# Mutating a minibinder against NusB

The target was the transcription antitermination protein NusB from Oenococcus.

Target sequence: MNLSRQQIRELSFQAIFALEVNSEQDRTLLKSTLFQQNTRDDYFDELVDGVVAVHKELEAQYEPFLKDDWSYDRISKTANVALQIGLFELTQRIDIPNKVSLDQATELAKNFGDDSDGKFVNGVLAHFVS

Starting binder: MKLEFSEEEKEIIIKIHEEYQKRGGKTLTKEDAKKLRKIMPKFFPKSQLKNPKKLIKIFGIVALLVIR

Predicted structure:
Amino acid sequence: MNLSRQQIRELSFQAIFALEVNSEQDRTLLKSTLFQQNTRDDYFDELVDGVVAVHKELEAQYEPFLKDDWSYDRISKTANVALQIGLFELTQRIDIPNKVSLDQATELAKNFGDDSDGKFVNGVLAHFVS
Amino acid sequence: MKLEFSEEEKEIIIKIHEEYQKRGGKTLTKEDAKKLRKIMPKFFPKSQLKNPKKLIKIFGIVALLVIR
């Protein structure tokens, strides 16, 4: 069964969230558990491995935009992972329109968190779209 | 943050995950959702867990943390 690009982002969100909570997990088992009977997509591996590899660098880039309204320690894990996915796409995937990456990261935050998480993610990522 | 469930909670999560997979990975029974809503608020806001779609999405994360 083929998954949409946004469904792939949701699976990637779940994997990245779990790996950032416990980085010592068996990444191969975690990935296979998420796909079950669905066809695996190369974009899933690019997102998960890419974001996990550079998540601290991504955080450093958006951290300055957090301190006026939110401390880093008070940002939800949900919003933080959504920001990482969004910024990864904005900086590493020039083939994806900036508005698409912004909108889809906002939807991730809303779907796994709430509307306030979505508004926060949208506001922070807007600084990277000009 | 560190998400730690008791061994009893882990057994409940694992059993629910196994039955969820047997049903095609689409639905939770009302009984299983009730159990998850008692366990998962330790780490996720109760308001988010009331929404069935969000409960299932967040449960997907929790299952990964428990199965290794």

All structures and changes in binding described here were computed, not measured.

## Trial 1: A63I

Relative to the starting design, A63I strengthened the predicted association, and the variant became the incumbent. The alanine, on binder helix 4, had no lasting target contact, whereas isoleucine just reached target T33. A larger hydrophobic side chain may have extended the interface, though so light a contact explains little.

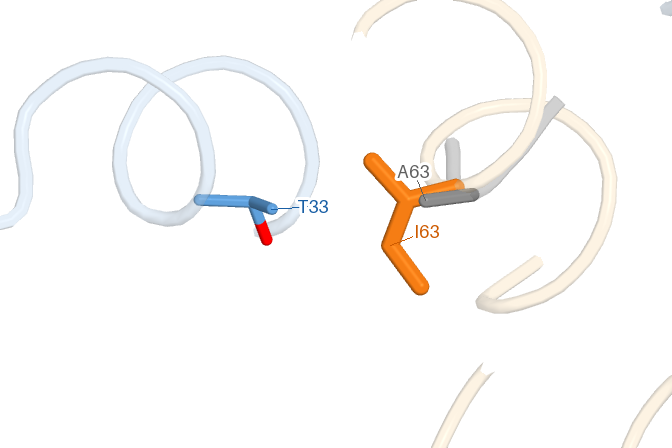
A63I beside target T33, with the old side chain gray, the new one orange and the target blue. These views use one predicted model apiece and draw its polar contacts as dashes; the text counts only contacts that most of the models share.

## Trial 2: Q48E, I61Q, I67S

The predicted effect of Q48E, I61Q and I67S was severely detrimental, leaving no reliable bound structure. Binder Q48 had rested on target G113, I61 on target F13, Q14, F17 and F112, and I67 on target L29 and T33. Putting polar glutamine among those phenylalanines was probably costly, but it was not tested alone.

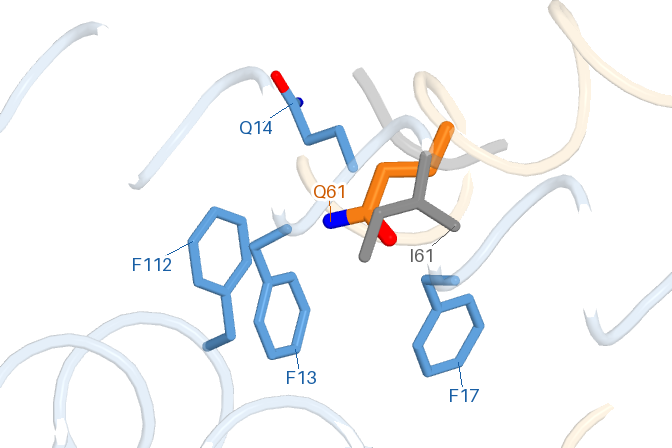
I61Q with target F13, Q14, F17 and F112.

## Trial 3: I58L, I63S, R68L

With I58L, I63S and R68L, the modelled complex was less stable. L58 settled against target F112, and the terminal L68 against target L29 and L30. However, S63 let go of target T33, binder I67 lost its packing, and the L64 backbone lost its hydrogen bond to target Q25. The new hydrophobic contacts apparently did not compensate.

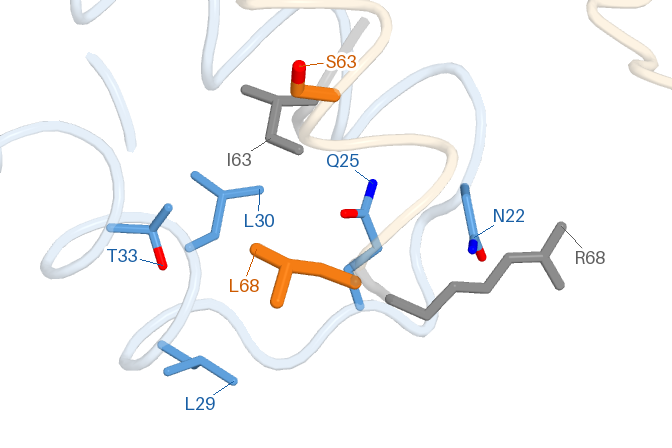
R68L and I63S with target N22, Q25, L29, L30 and T33.

## Trial 4: L3F, F43L, K57I

With L3F, F43L and K57I, predicted binding came out weaker than the incumbent's. On helix 4, I57 still met target Q14, N111 and F112 but lost lysine's salt bridge to target E10, the likeliest cost. F3 stayed on target V21 and added a backbone hydrogen bond to target N22. Binder position 43 had no steady contact either way.

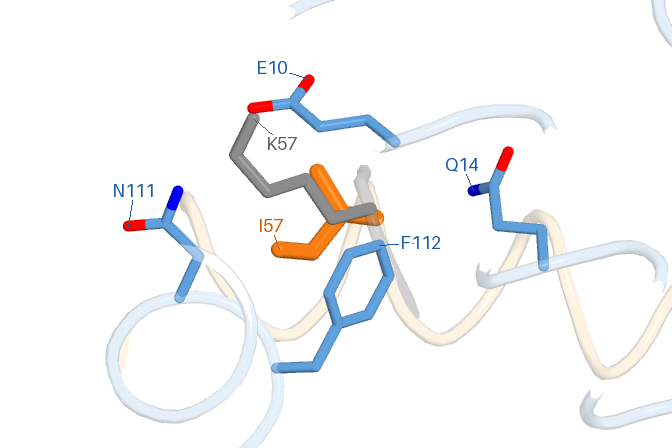
K57I with target E10, Q14, N111 and F112.

## Trial 5: I58M, L64W, I67S

The I58M, L64W, I67S variant was greatly impaired in predicted binding and could not be placed with confidence. Along helix 4, I58 had only grazed target F112, but L64 had nestled among target Q14, A18, L30, T33 and L34. Tryptophan was plausibly too bulky there, while serine removed I67's hydrophobic surface.

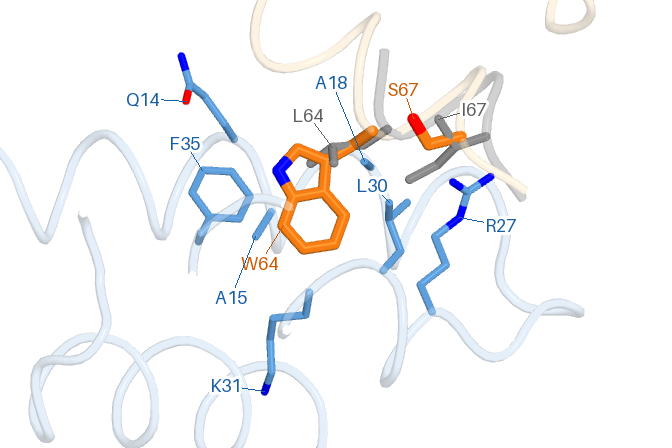
L64W and I67S with target Q14, A15, A18, L30 and F35.

## Trial 6: Q48D, K54I, L64N

Relative to the incumbent, Q48D, K54I and L64N sharply weakened the predicted association, and no trustworthy pose emerged. Binder K54 had hydrogen-bonded to the backbone of target K110 and G113, which an isoleucine side chain cannot do. Asparagine probably suited L64's largely hydrophobic site poorly, and D48 added charge where glutamine had met target G113.

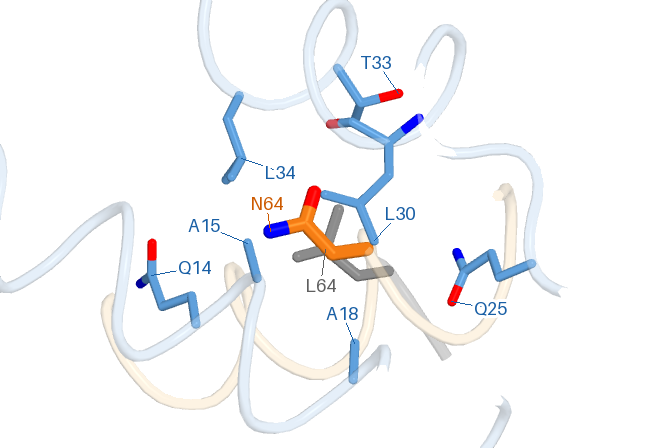
L64N laid onto the earlier design's pose, with target Q14, A18, L30, T33 and L34.

## Trial 7: L3I, K35E, K57R

The computed effect of L3I, K35E and K57R was favorable, and all three were carried forward. R57 kept the salt bridge to target E10 and also packed against that residue. I3 held target V21 as leucine had, and position 35, on binder helix 2, stayed out of the interface. Arginine made the visible difference, but no mutation was isolated.

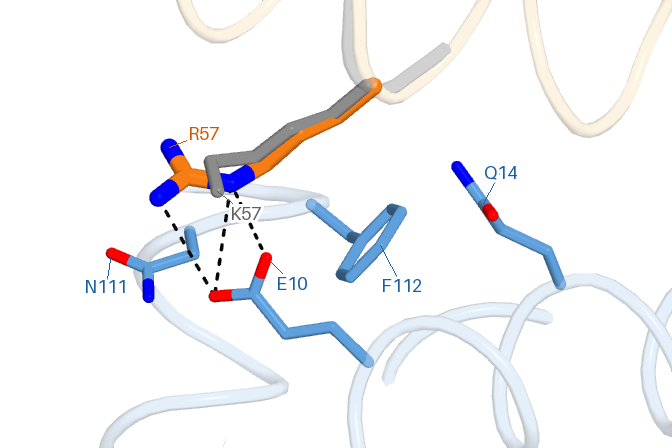
K57R with target E10, Q14, N111 and F112.

## Trial 8: I58L, I61Y, L64V

After I58L, I61Y and L64V, the complex was expected to be far less stable, and its geometry was uncertain. Binder I58 had been marginal, but I61 and L64 were central. Tyrosine may have crowded the target's phenylalanines, and valine may have been too short to fill the space by target A18 and L30.

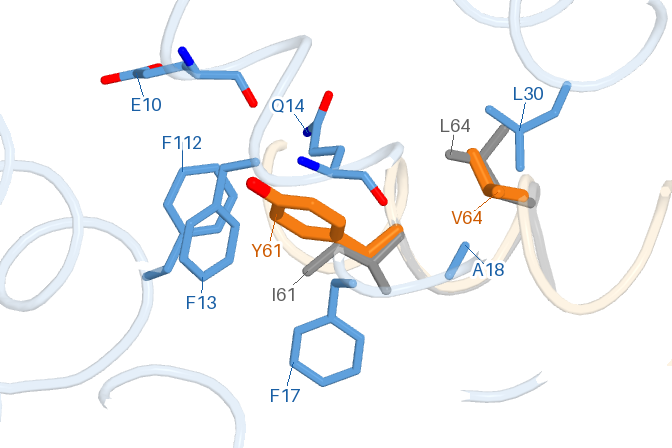
L64V and I61Y laid onto the earlier design's pose, with target F13, F17, A18, L30 and F112.

## Trial 9: I3L, I56L, I61Y

With I3L, I56L and I61Y, predicted binding came out far weaker, again without a dependable pose. I3L restored the starting residue, and I56 had merely brushed target Q14. Since binder L64 was intact this time, suspicion fell on tyrosine's bulk and hydroxyl in the aromatic patch that I61 had occupied.

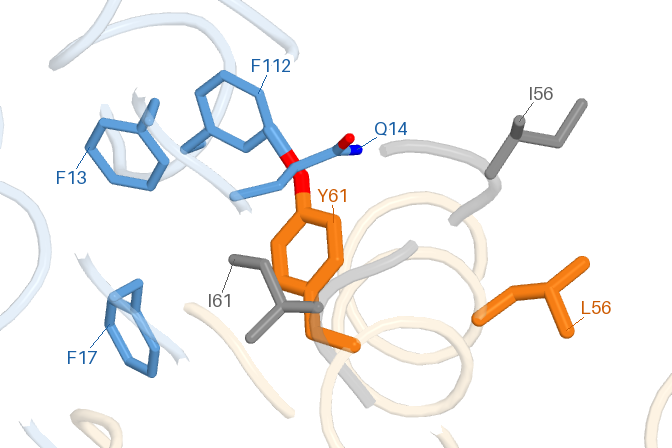
I61Y and I56L with target F13, Q14, F17 and F112.

## Trial 10: M1R, I3F, F44I

The M1R, I3F, F44I variant was impaired in modelled binding. F3 reached target F17 and K77 as well as V21, but R1 lost methionine's faint contacts. Loop residue 44 left target F17, and binder F43 moved in. Binder Q48 also shifted from target G113 to D114, and K54 came off target N111, suggesting an unhelpful rearrangement.

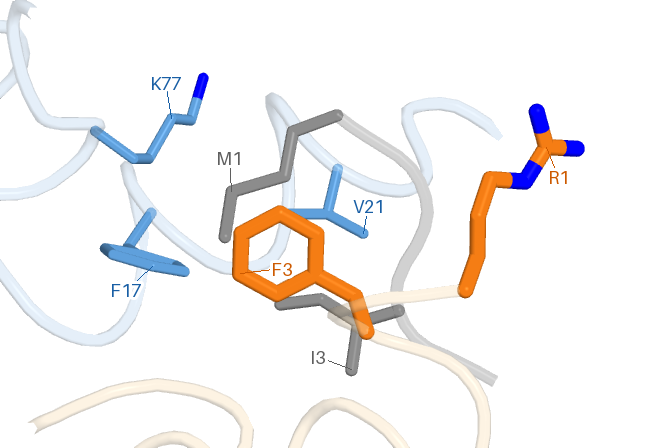
I3F and M1R with target F17, V21 and K77.

## Trial 11: Q21L, R57K

Q21L and R57K did not appreciably alter the predicted association, so the incumbent stayed. L21, on helix 1, leaned on target Q36, and K57 preserved the salt bridge to target E10. Unless the mutations offset each other, either positive side chain served at binder position 57.

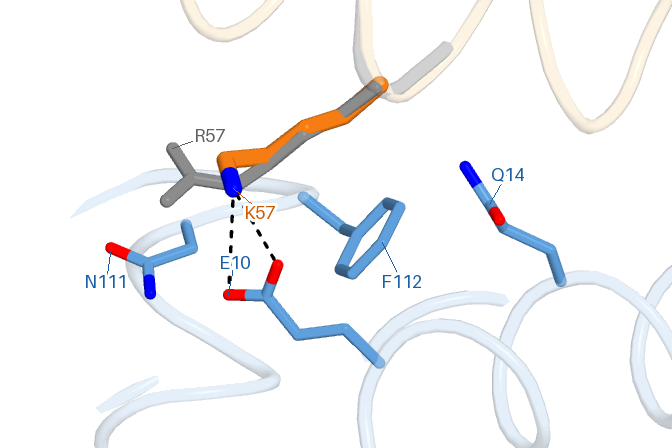
R57K with target E10, Q14, N111 and F112.

## Trial 12: M1I, K54R, L64F

The predicted effect of M1I, K54R and L64F was strongly detrimental. Binder position 1 remained peripheral, and R54 added a hydrogen bond to the backbone of target N111. F64 kept target A18 and L30 but lost Q14, T33 and L34, suggesting that the ring fitted leucine's site badly.

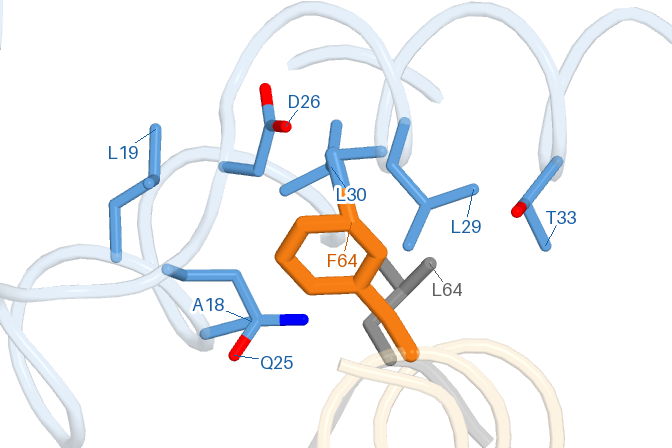
L64F with target A18, Q25, L29, L30 and T33.

## Trial 13: L64F

With L64F alone, the modelled complex was less stable. The ring contacted target Q14, A18, L30 and L34, gaining A15 and losing T33. Shape therefore seemed to matter beyond hydrophobicity. The milder penalty than in trial 12 implied that M1I or K54R had added to the damage there.

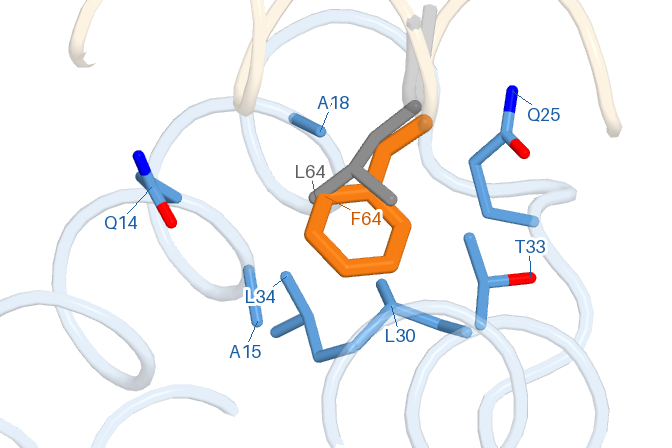
L64F with target Q14, A15, A18, L30, T33 and L34.

## Trial 14: F44M, R57K, L64Q

With F44M, R57K and L64Q, computed binding came out much weaker, with no convincing bound arrangement. Lysine had already been tolerated at binder position 57. The likelier causes were polar glutamine in L64's site and removal of the ring that had lain against target F17.

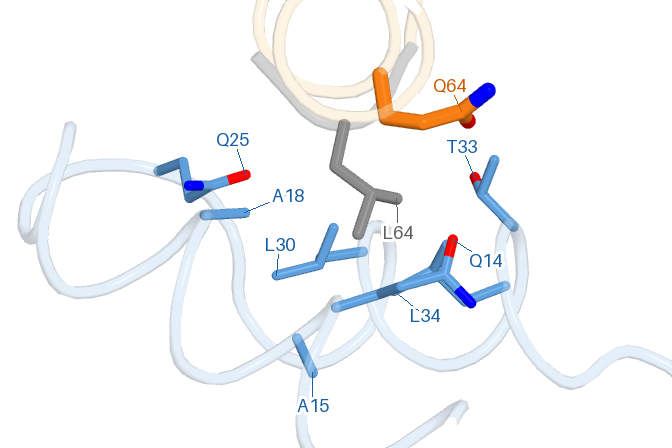
L64Q with target Q14, A18, L30, T33 and L34.

## Trial 15: F44L, Q48W, G60A

The F44L, Q48W, G60A variant was impaired in predicted binding. W48, on helix 3, hydrogen-bonded to the backbone of target G113, and A60 pressed on target Q14. Meanwhile L44 lost target F17, I3 lost target V21, and K54 lost target N111. Those losses presumably outweighed the gains.

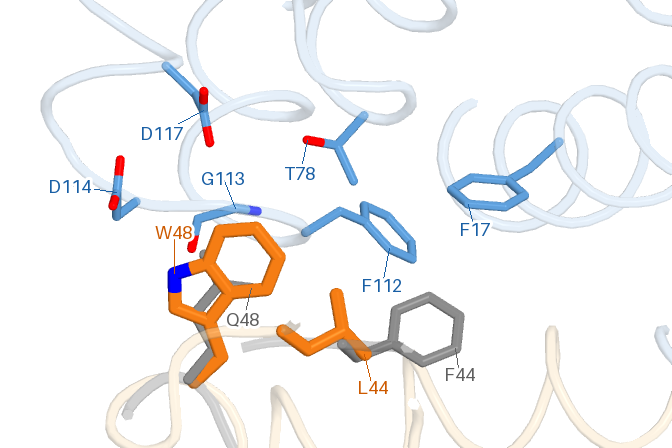
Q48W and F44L with target F17, F112, G113 and D114.

## Trial 16: F43Y, L65I

Relative to the incumbent, F43Y and L65I strengthened the predicted association, and both were adopted. Y43, on helix 2, had no persistent target contact, and I65 covered target A18 and V21 just as leucine had. The contacts did not explain the gain.

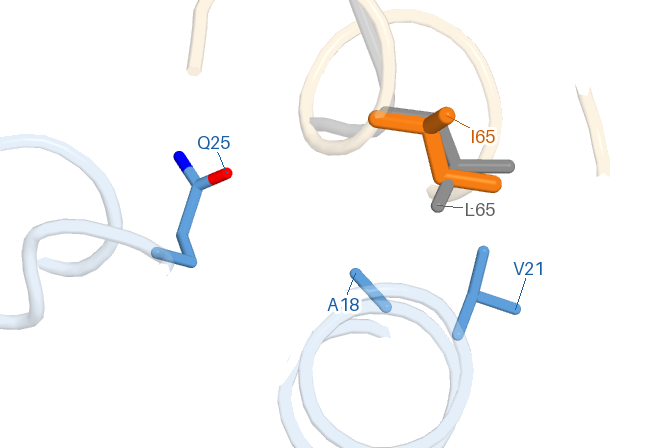
L65I with target A18, V21 and Q25.

## Trial 17: Q21I, I65L, R68E

The computed effect of Q21I, I65L and R68E was favorable, giving a new incumbent. I21 lay on target Q36 as glutamine had, and the restored L65 kept target A18 and V21. E68 only skimmed target Q25, D26 and L29, while the binder's L64 backbone lost its hydrogen bond to target Q25. No contact clearly accounted for the improvement.

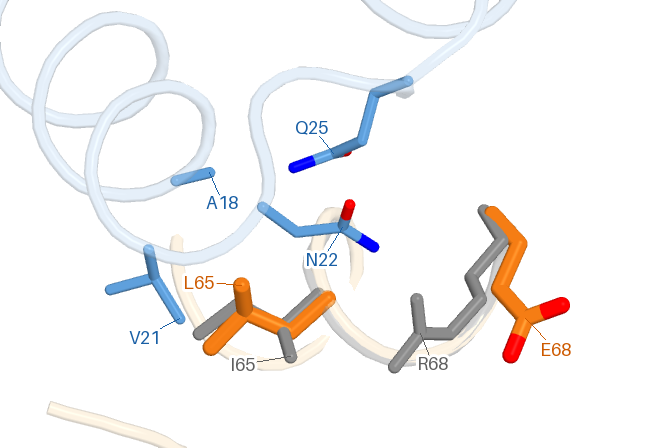
I65L and R68E with target A18, V21, N22 and Q25.

## Trial 18: I63V

After I63V, the complex was predicted to be about as stable as before, and isoleucine was retained. Both residues lightly touched target T33, so either branched hydrophobic side chain seemed adequate at this edge.

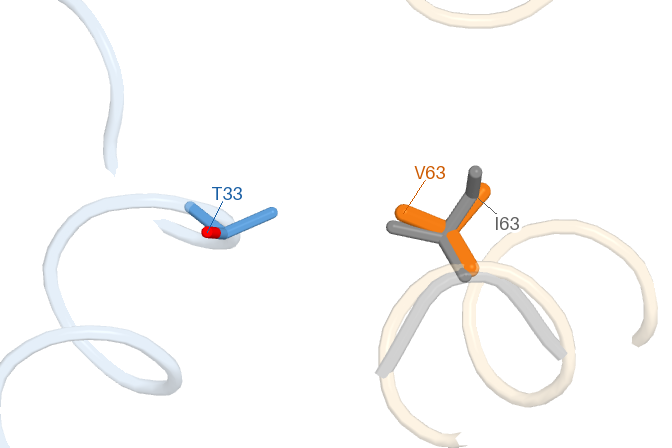
I63V beside target T33.

## Trial 19: Q48A, R57V

With Q48A and R57V, predicted binding came out weaker than the incumbent's. A48 still met target G113, and binder I58 gained packing on target F112. V57, however, lost the salt bridge to target E10 and the contact with target N111. As in trial 4, the missing positive charge was the probable cause.

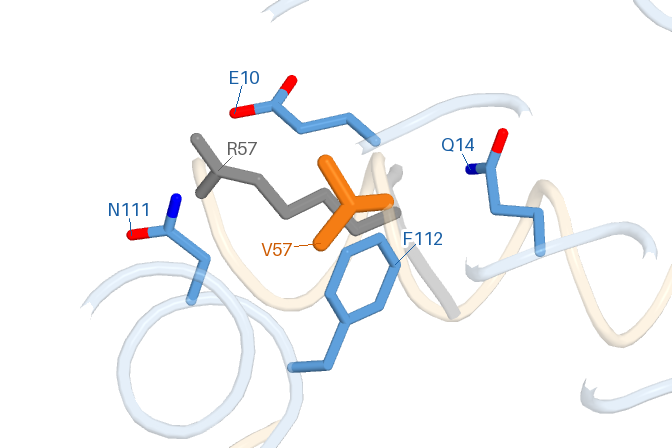
R57V with target E10, Q14, N111 and F112.

## The final design and what NusB wants

The best design came from trial 17 and carried L3I, Q21I, K35E, F43Y, K57R, A63I and R68E. Its predicted binding was far better than the starting design's, and its interface was modelled with confidence.

Final binder: MKIEFSEEEKEIIIKIHEEYIKRGGKTLTKEDAKELRKIMPKYFPKSQLKNPKKLIRIFGIVILLVIE

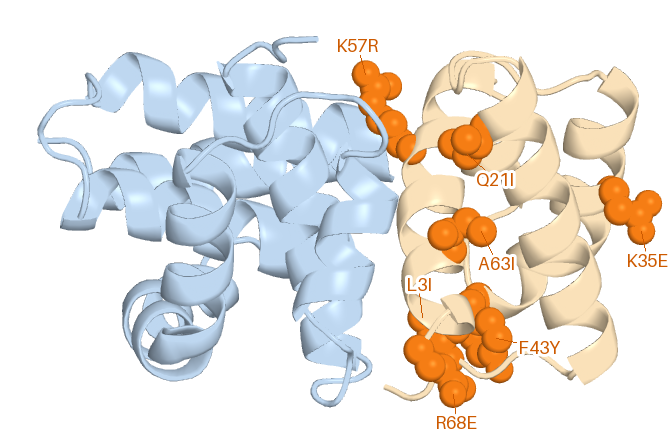
The final complex, with the target pale blue, the binder pale orange and side chains that differ from the start as orange spheres.

The predictions favored a binder whose helix 4 presented medium-sized aliphatic side chains: I61 against target F13, F17 and F112, and L64 against target A18, L30, T33 and L34. Binder L65 extended that surface to target V21, and I67 to target L29. Alongside, they favored arginine or lysine at binder position 57 for target E10, and K54 for the backbone of target K110 and G113. Support came from binder F44 on target F17, an aliphatic residue at position 3 on target V21, and isoleucine or valine at position 63.

The predictions disfavored variants with aromatic or polar residues at binder positions 61 and 64, no charge at 57, serine at 67, or a replacement for F44. Of those warnings, only L64F was tested alone, so the rest remain inferences from combined mutations.